# Fitting a nanobody to a Parapedobacter receiver domain

A tyrosine projecting from a helix was the landmark of this site, and the starting nanobody surrounded it with aromatic and aliphatic side chains. It belongs to the target, a response regulator receiver domain-containing protein from Parapedobacter.

Target sequence: MNILIIEDEQLAVYMVSQQLRRLKPNAQIIGIKDSVASSVEWLTEHAAAPDLIIMDIGLADGQSFDIFDQTSVKCPVIFLTSHEEYALKAFALKNSLGYLLKPVKKEELEAALAKFDHMMEFFKYRQDVIV

Starting nanobody: QVQLVESGGGLVQAGGSLRLSCAASGSTFSIPWMGWYRQAPGKQRELVAVIFSSGITIYADSVEGRSTISSDNAKNTVYLQLSSLKPEDTAVYYCNAIVTYPEDPDFVYDYWGQGTQVTVSS

This is the structural model for those sequences.
Amino acid sequence: MNILIIEDEQLAVYMVSQQLRRLKPNAQIIGIKDSVASSVEWLTEHAAAPDLIIMDIGLADGQSFDIFDQTSVKCPVIFLTSHEEYALKAFALKNSLGYLLKPVKKEELEAALAKFDHMMEFFKYRQDVIV
Amino acid sequence: QVQLVESGGGLVQAGGSLRLSCAASGSTFSIPWMGWYRQAPGKQRELVAVIFSSGITIYADSVEGRSTISSDNAKNTVYLQLSSLKPEDTAVYYCNAIVTYPEDPDFVYDYWGQGTQVTVSS
Repeated sequence: MNILIIEDEQLAVYMVSQQLRRLKPNAQIIGIKDSVASSVEWLTEHAAAPDLIIMDIGLADGQSFDIFDQTSVKCPVIFLTSHEEYALKAFALKNSLGYLLKPVKKEELEAALAKFDHMMEFFKYRQDVIV
Repeated sequence: QVQLVESGGGLVQAGGSLRLSCAASGSTFSIPWMGWYRQAPGKQRELVAVIFSSGITIYADSVEGRSTISSDNAKNTVYLQLSSLKPEDTAVYYCNAIVTYPEDPDFVYDYWGQGTQVTVSS
């Protein structure tokens, strides 16, 4: 499982990555982006590379919601934020698996990853039947 | 390719000290953070200390006040000084780094060393 992290605080990237390693030991962090602009550039070139995106809402150059207006996001997204007021906007996105307040609790991240696993098993079953 | 090589492990008496080293070698790269983890028999791997390229450090509660993490960026080497060692510090100590390459700046790579044994006798 390939994970892109979009977060502008190095400590926050580290903390999430450690929780991911414990909860998903076979997952690989393949990219770390710290801005809307760099994320758009990355996803424009590598749209199919990540299986999951972990995305902070507040970035140095704007809100990560702006990424969805500028490029294709083809995989599920877990949002992180220090601010609860963005919950409705986050849940309006078709790709959203969850919306977690920072500091991220292990149990909340685990629950969001369980939704990802359930969805992936569902798609695997459908592909096996259709083939 | 980056290789992480740990050294400085061994047998030490309780109350003693050790300095662990982790050298990152290979092609040109950058390291946003680098750190030490440990795993005792039958236990989960746990954080010991991490140092960021900014110079910020994080320590696990179990070693805070007894450990110092430092870096020599010229050598791409991280050091962990452990003092007042206890038998419960006995573990395999692993180096870990997140690496970026200038020729492939879009992707990051997660590397682990092979581990170095630390044994603290009572």

Numbering runs sequentially along each chain, not by an antibody scheme. Every structure and outcome here reflects a computed view of the interface, not a laboratory measurement.

That tyrosine, the target's Tyr14, lay against the binder's Trp33, Leu47, Val50, Phe52 and Ile58 and hydrogen-bonded to its Tyr37. The binder's CDR3 reached a second patch, around the target's Ile30 and Trp42. Each step made one swap in the best design so far.

## CDR1 and CDR2 along the helix

Step 1 was Ser54→Ala in CDR2, and the predicted interaction with the target suffered. Serine had only grazed the target's Gln10, yet the alanine variant could not be placed with confidence. A polar group may matter beside that glutamine, though so faint a contact explains little.

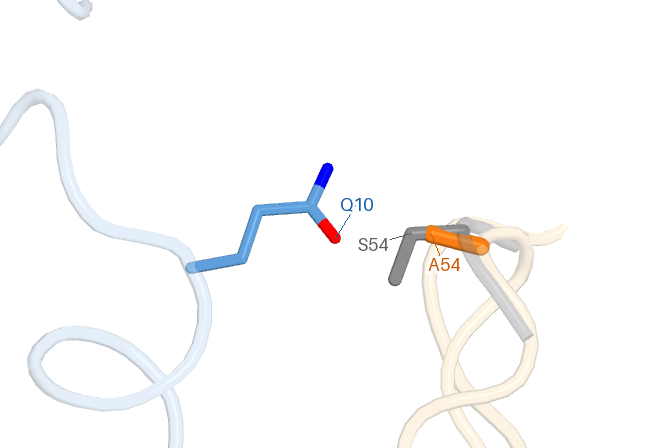
Ser54→Ala beside the target's Gln10, with the old side chain gray, the new one orange and target residues blue. In every panel, a dashed line is a polar contact in that particular model; some don't hold up in repeat predictions, and the text doesn't count them.

In step 2, Trp33→Met in CDR1 was detrimental to predicted binding. Tryptophan had rested on the target's Val13, Tyr14 and Ile32, bridging helix and strand, while methionine gave no reliable binding arrangement. A thin, flexible chain probably could not replace the broad ring.

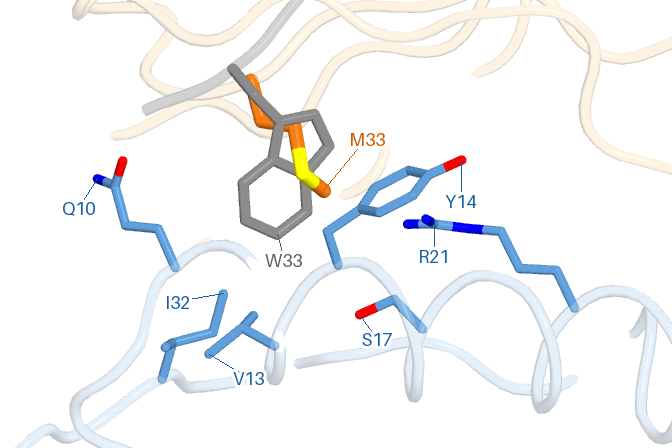
Trp33→Met among target residues including Val13, Tyr14 and Ile32.

With Phe52→Leu introduced into CDR2 in step 3, the predicted affinity rose sharply. Leucine lay against the same target residues as phenylalanine: Gln10, Leu11 and Tyr14. The gains appeared nearby, where the binder's Trp33 reached the target's Ser17 and its Ser54 formed backbone and side-chain hydrogen bonds with Gln10. The smaller side chain may have let its neighbors settle closer to the helix. Leu52 was carried forward.

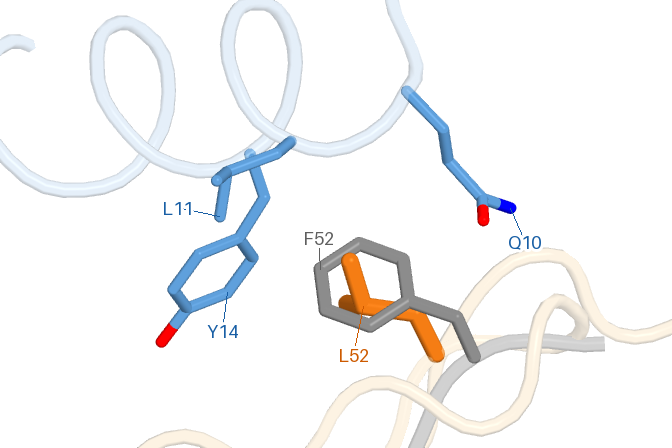
Phe52→Leu against the target's Gln10, Leu11 and Tyr14.

Step 4 tried Leu52→Tyr, and the modelled interaction suffered badly. Leucine's fit against the helix gave way to an uncertain placement of the binder. Since phenylalanine had also done worse than leucine, this spot seemed to prefer a compact aliphatic group to a ring.

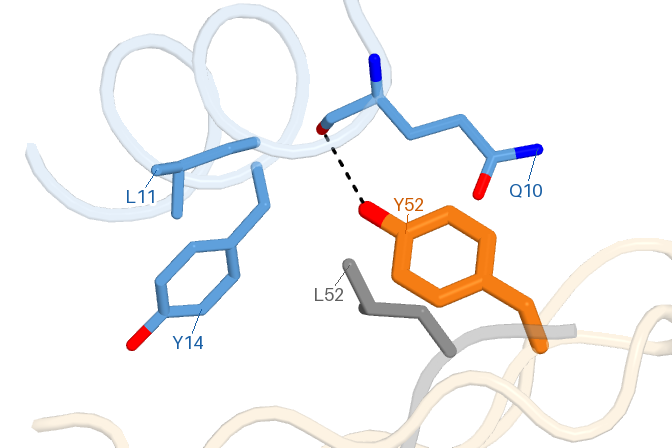
Leu52→Tyr with the target's Gln10, Leu11 and Tyr14.

## The strand and the margins of the site

In step 5, Val108→Leu in CDR3 was strongly detrimental to predicted binding. Valine had lain along the target's Ile29, Ile30, Gly31 and Ile32, where a loop enters a strand, and shared a backbone-to-backbone hydrogen bond with Ile30. Leucine yielded no dependable complex. Valine branches close to the backbone and favors extended conformations, so the longer leucine may have disturbed this pairing.

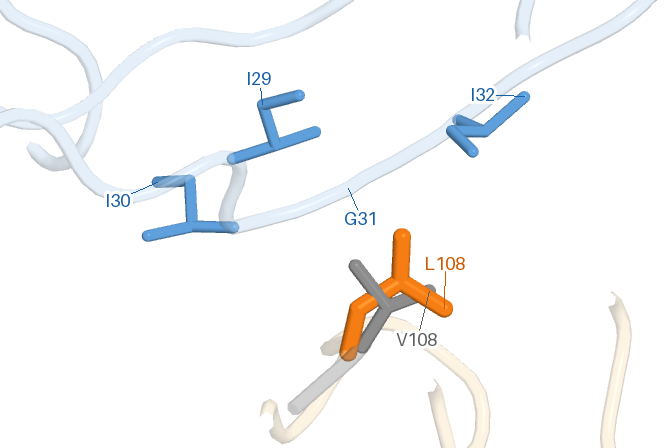
Val108→Leu beside the target's Ile29, Ile30, Gly31 and Ile32.

With Tyr101→Leu placed in CDR3 in step 6, the computed affinity rose. Neither residue made steady contact with the target, and the binder's Asp106 even lost its salt bridge to the target's Lys33. The contacts do not explain the gain, although a change in loop shape is possible. Leu101 joined Leu52 in the best design so far.

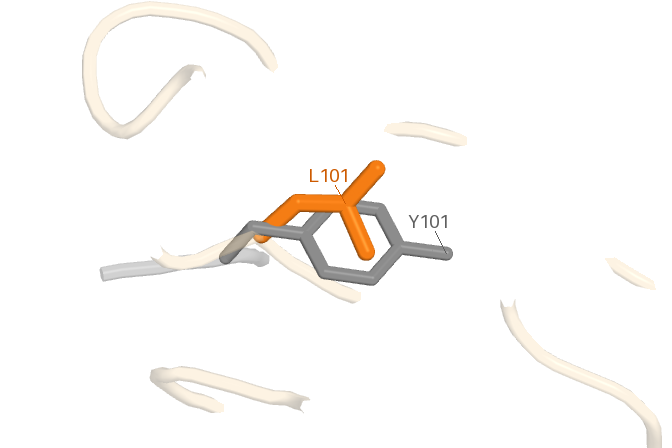
Tyr101→Leu, with no target residue near enough to be drawn.

Step 7 returned to CDR2 with Ser54→Gly, and the predicted interaction suffered greatly. Serine by now hydrogen-bonded to the target's Gln10, whereas glycine kept no lasting contact. Removing the side chain likely cost a polar partner for Gln10 and may also have loosened the loop.

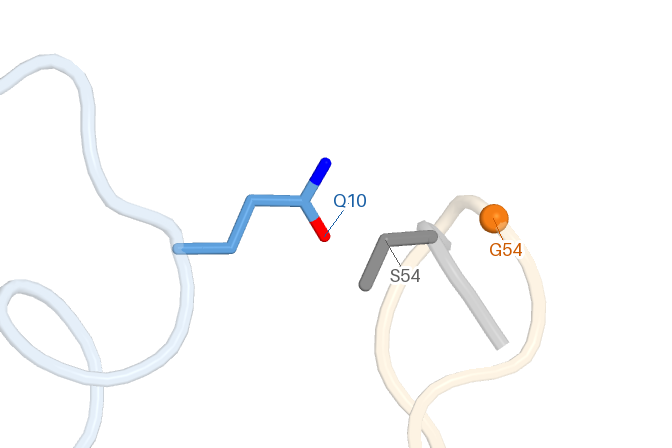
Ser54→Gly near the target's Gln10.

## CDR3 around the target's Arg21 and Trp42

In step 8, Asp110→Leu was highly detrimental to computed binding. Aspartate had formed a salt bridge with the target's Arg21, and with leucine the binder found no convincing position. The two side chains are similar in shape, which points to the lost negative charge as the likely cause.

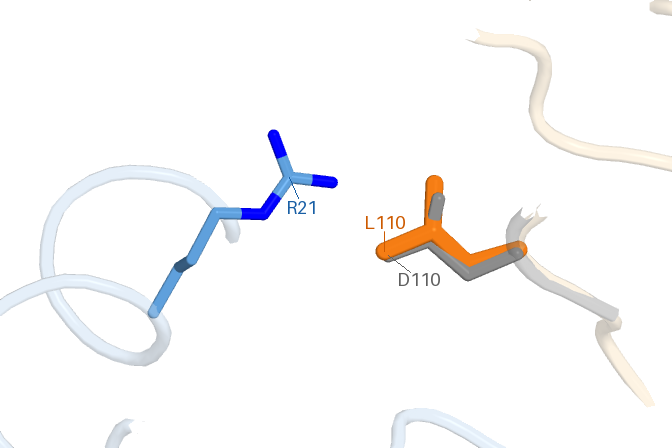
Asp110→Leu by the target's Arg21, with the variant overlaid on the earlier design's pose.

When step 9 introduced Phe107→Leu, the predicted affinity fell steeply. Phenylalanine had nestled among the target's Ile30, Trp42, His46 and Ala49, and the leucine variant could not be positioned reliably. Although the same swap had helped at position 52, this pocket has aromatic walls and appeared to need a flat ring.

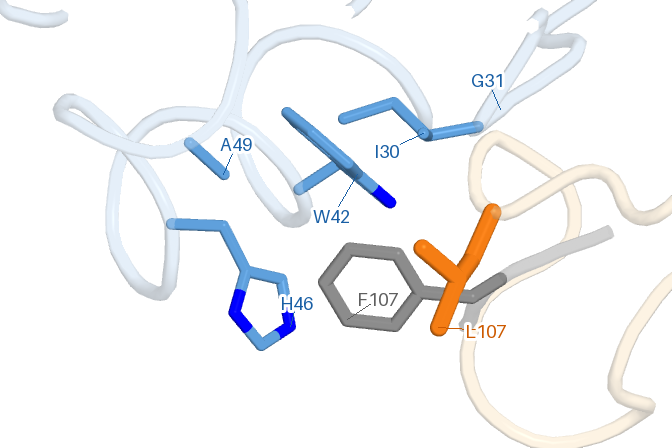
Phe107→Leu overlaid on the earlier design's pose, near the target's Ile30, Trp42, His46 and Ala49.

Step 10 tried Phe107→Ile, and the modelled interaction suffered severely. No trustworthy arrangement replaced the ring's contacts. Isoleucine is as greasy as leucine but branches differently, so rearranging the same atoms apparently could not make up for the ring.

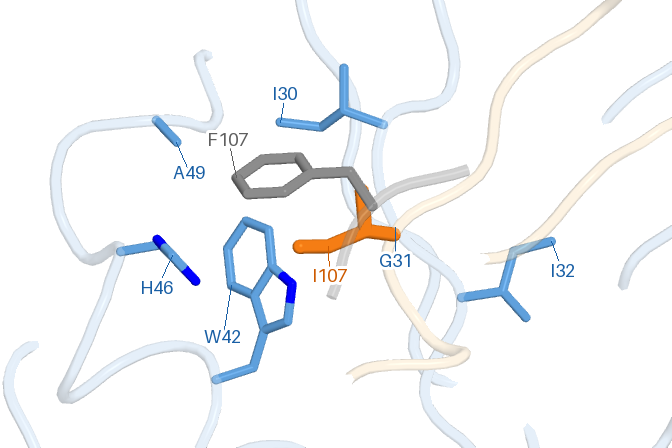
Phe107→Ile superimposed on the earlier design's pose, by the target's Ile30, Trp42, His46 and Ala49.

In step 11, Asp106→Trp was about neutral for predicted binding. Aspartate had touched and hydrogen-bonded to the target's His46 and made a backbone hydrogen bond with Trp42. Tryptophan kept the backbone bond and lost the one to His46, but spread across the target's Glu41, Trp42, Glu45 and His46. Wider packing plausibly offset the lost polar contact. Asp106 stayed.

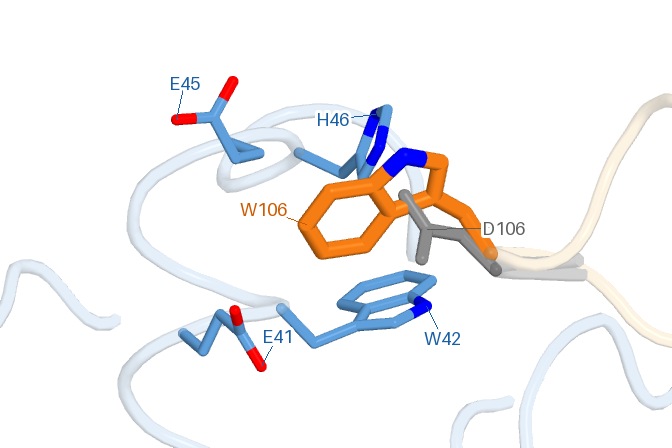
Asp106→Trp with the target's Glu41, Trp42, Glu45 and His46.

With Asp106→Ser in step 12, the expected affinity dropped markedly. Aspartate's hold on the target's Trp42 and His46 gave way to a poorly defined complex. Because uncharged tryptophan had been tolerated, charge alone was an unlikely explanation. Serine may have been too small to engage His46 by either bonding or packing.

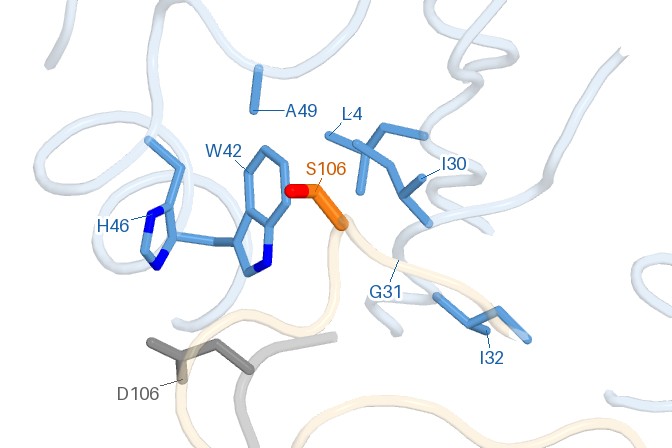
Asp106→Ser overlaid on the earlier design's pose, among target residues including Ile30, Trp42 and His46.

## Along CDR3 and across to CDR2

Step 13 made the swap Ile98→Met in CDR3, and the predicted interaction benefited. Both residues merely brushed the target's Ile32, and the binder's Leu52 lost its contact with the target's Leu11, so the contacts offer no clear reason. Met98 was kept alongside Leu52 and Leu101.

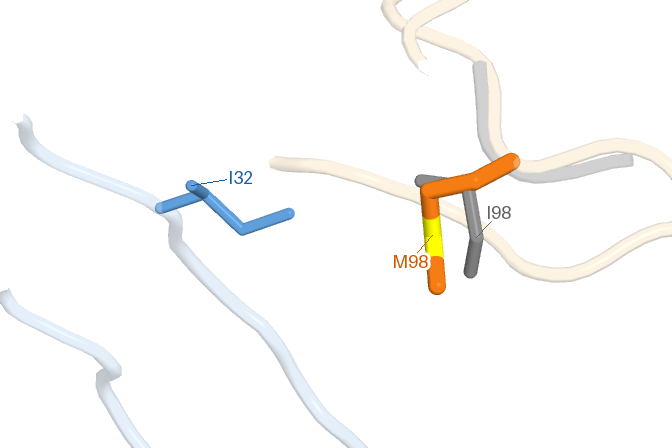
Ile98→Met near the target's Ile32.

In step 14, Phe107→Gln was very detrimental to modelled binding. The ring had still occupied the pocket formed by the target's Ile30, Trp42, His46 and Ala49, while glutamine left the binder's position in doubt. A flexible, polar amide was presumably a poor match for that largely nonpolar surface.

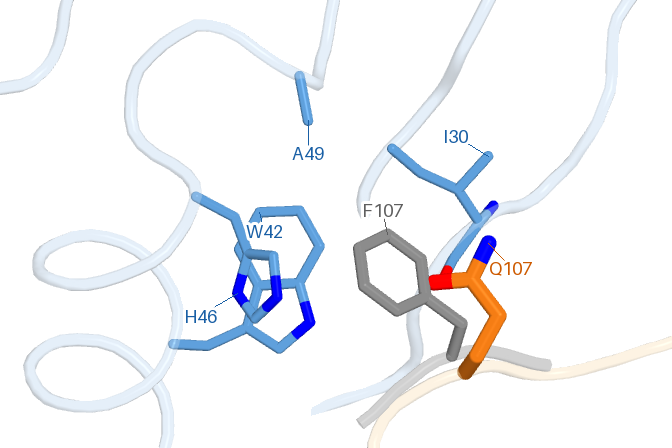
Phe107→Gln among the target's Ile30, Trp42, His46 and Ala49.

Step 15 introduced Phe107→Leu again, now with Met98 present, and the predicted affinity fell sharply. Leucine held none of the ring's contacts steadily, and the binder's Asp106 lost its hydrogen bond to the target's His46. This suggested that the ring also helped to position its neighbor.

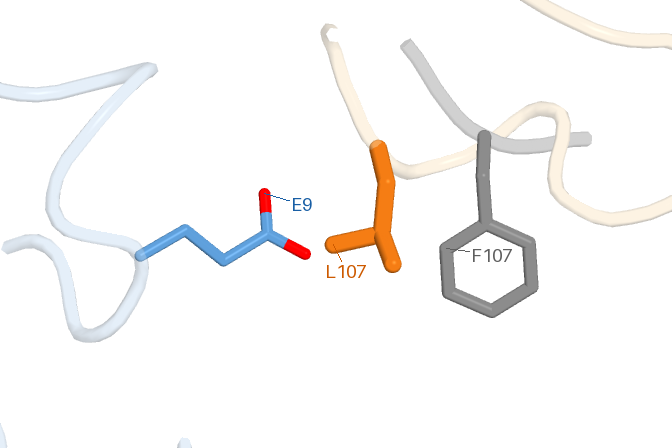
Phe107→Leu with the target's Glu9, showing the old binder overlaid on the new pose.

Step 16 tried Ser54→Asp in CDR2, and the computed interaction was essentially unaffected. Aspartate leaned against the target's Gln10 without serine's hydrogen bonds, while the binder's Leu52 regained contact with the target's Leu11. Taken with alanine and glycine, this implied that a polar side chain reaching Gln10 mattered more than any particular bond. Ser54 stayed.

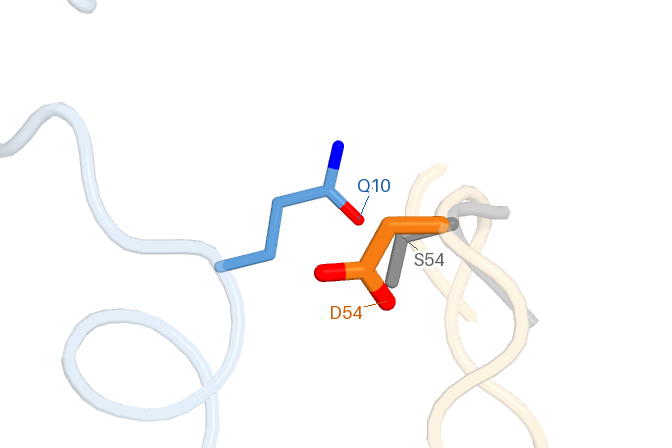
Ser54→Asp beside the target's Gln10.

## The whole interface

The best design overall carried Phe52→Leu/Ile98→Met/Tyr101→Leu. It was predicted to bind far better than the starting nanobody, and its interface was modelled with confidence.

Final nanobody: QVQLVESGGGLVQAGGSLRLSCAASGSTFSIPWMGWYRQAPGKQRELVAVILSSGITIYADSVEGRSTISSDNAKNTVYLQLSSLKPEDTAVYYCNAMVTLPEDPDFVYDYWGQGTQVTVSS

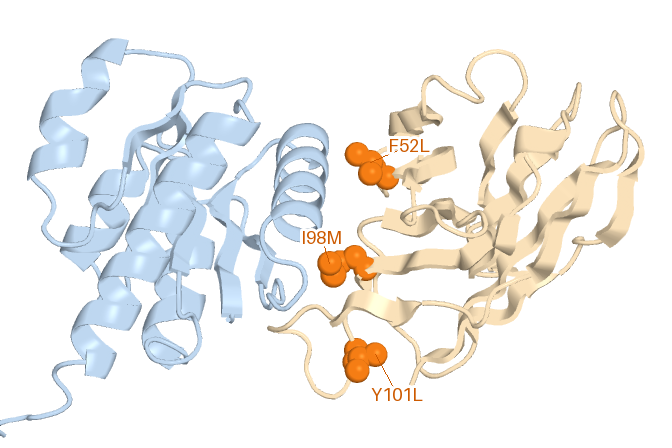
The final complex, with the target pale blue, the binder pale orange and the side chains from Phe52→Leu/Ile98→Met/Tyr101→Leu as orange spheres.

Along the target's helix, the predictions favored a hydrophobic collar around Tyr14, with a broad tryptophan at binder position 33 and a compact leucine at 52. They also favored serine or aspartate at 54, facing the target's Gln10, and a negative charge at 110, facing its Arg21.

On the second patch, they favored phenylalanine at binder position 107, valine at 108, and a residue at 106 able to engage the target's His46, as aspartate and tryptophan did. The binder's Met98 and Leu101 were preferred too, despite little or no direct contact.

The choices to avoid in the binder, by these predictions, were methionine at 33, a ring at 52, alanine or glycine at 54, serine at 106, a nonaromatic residue at 107, and leucine at 108 or 110.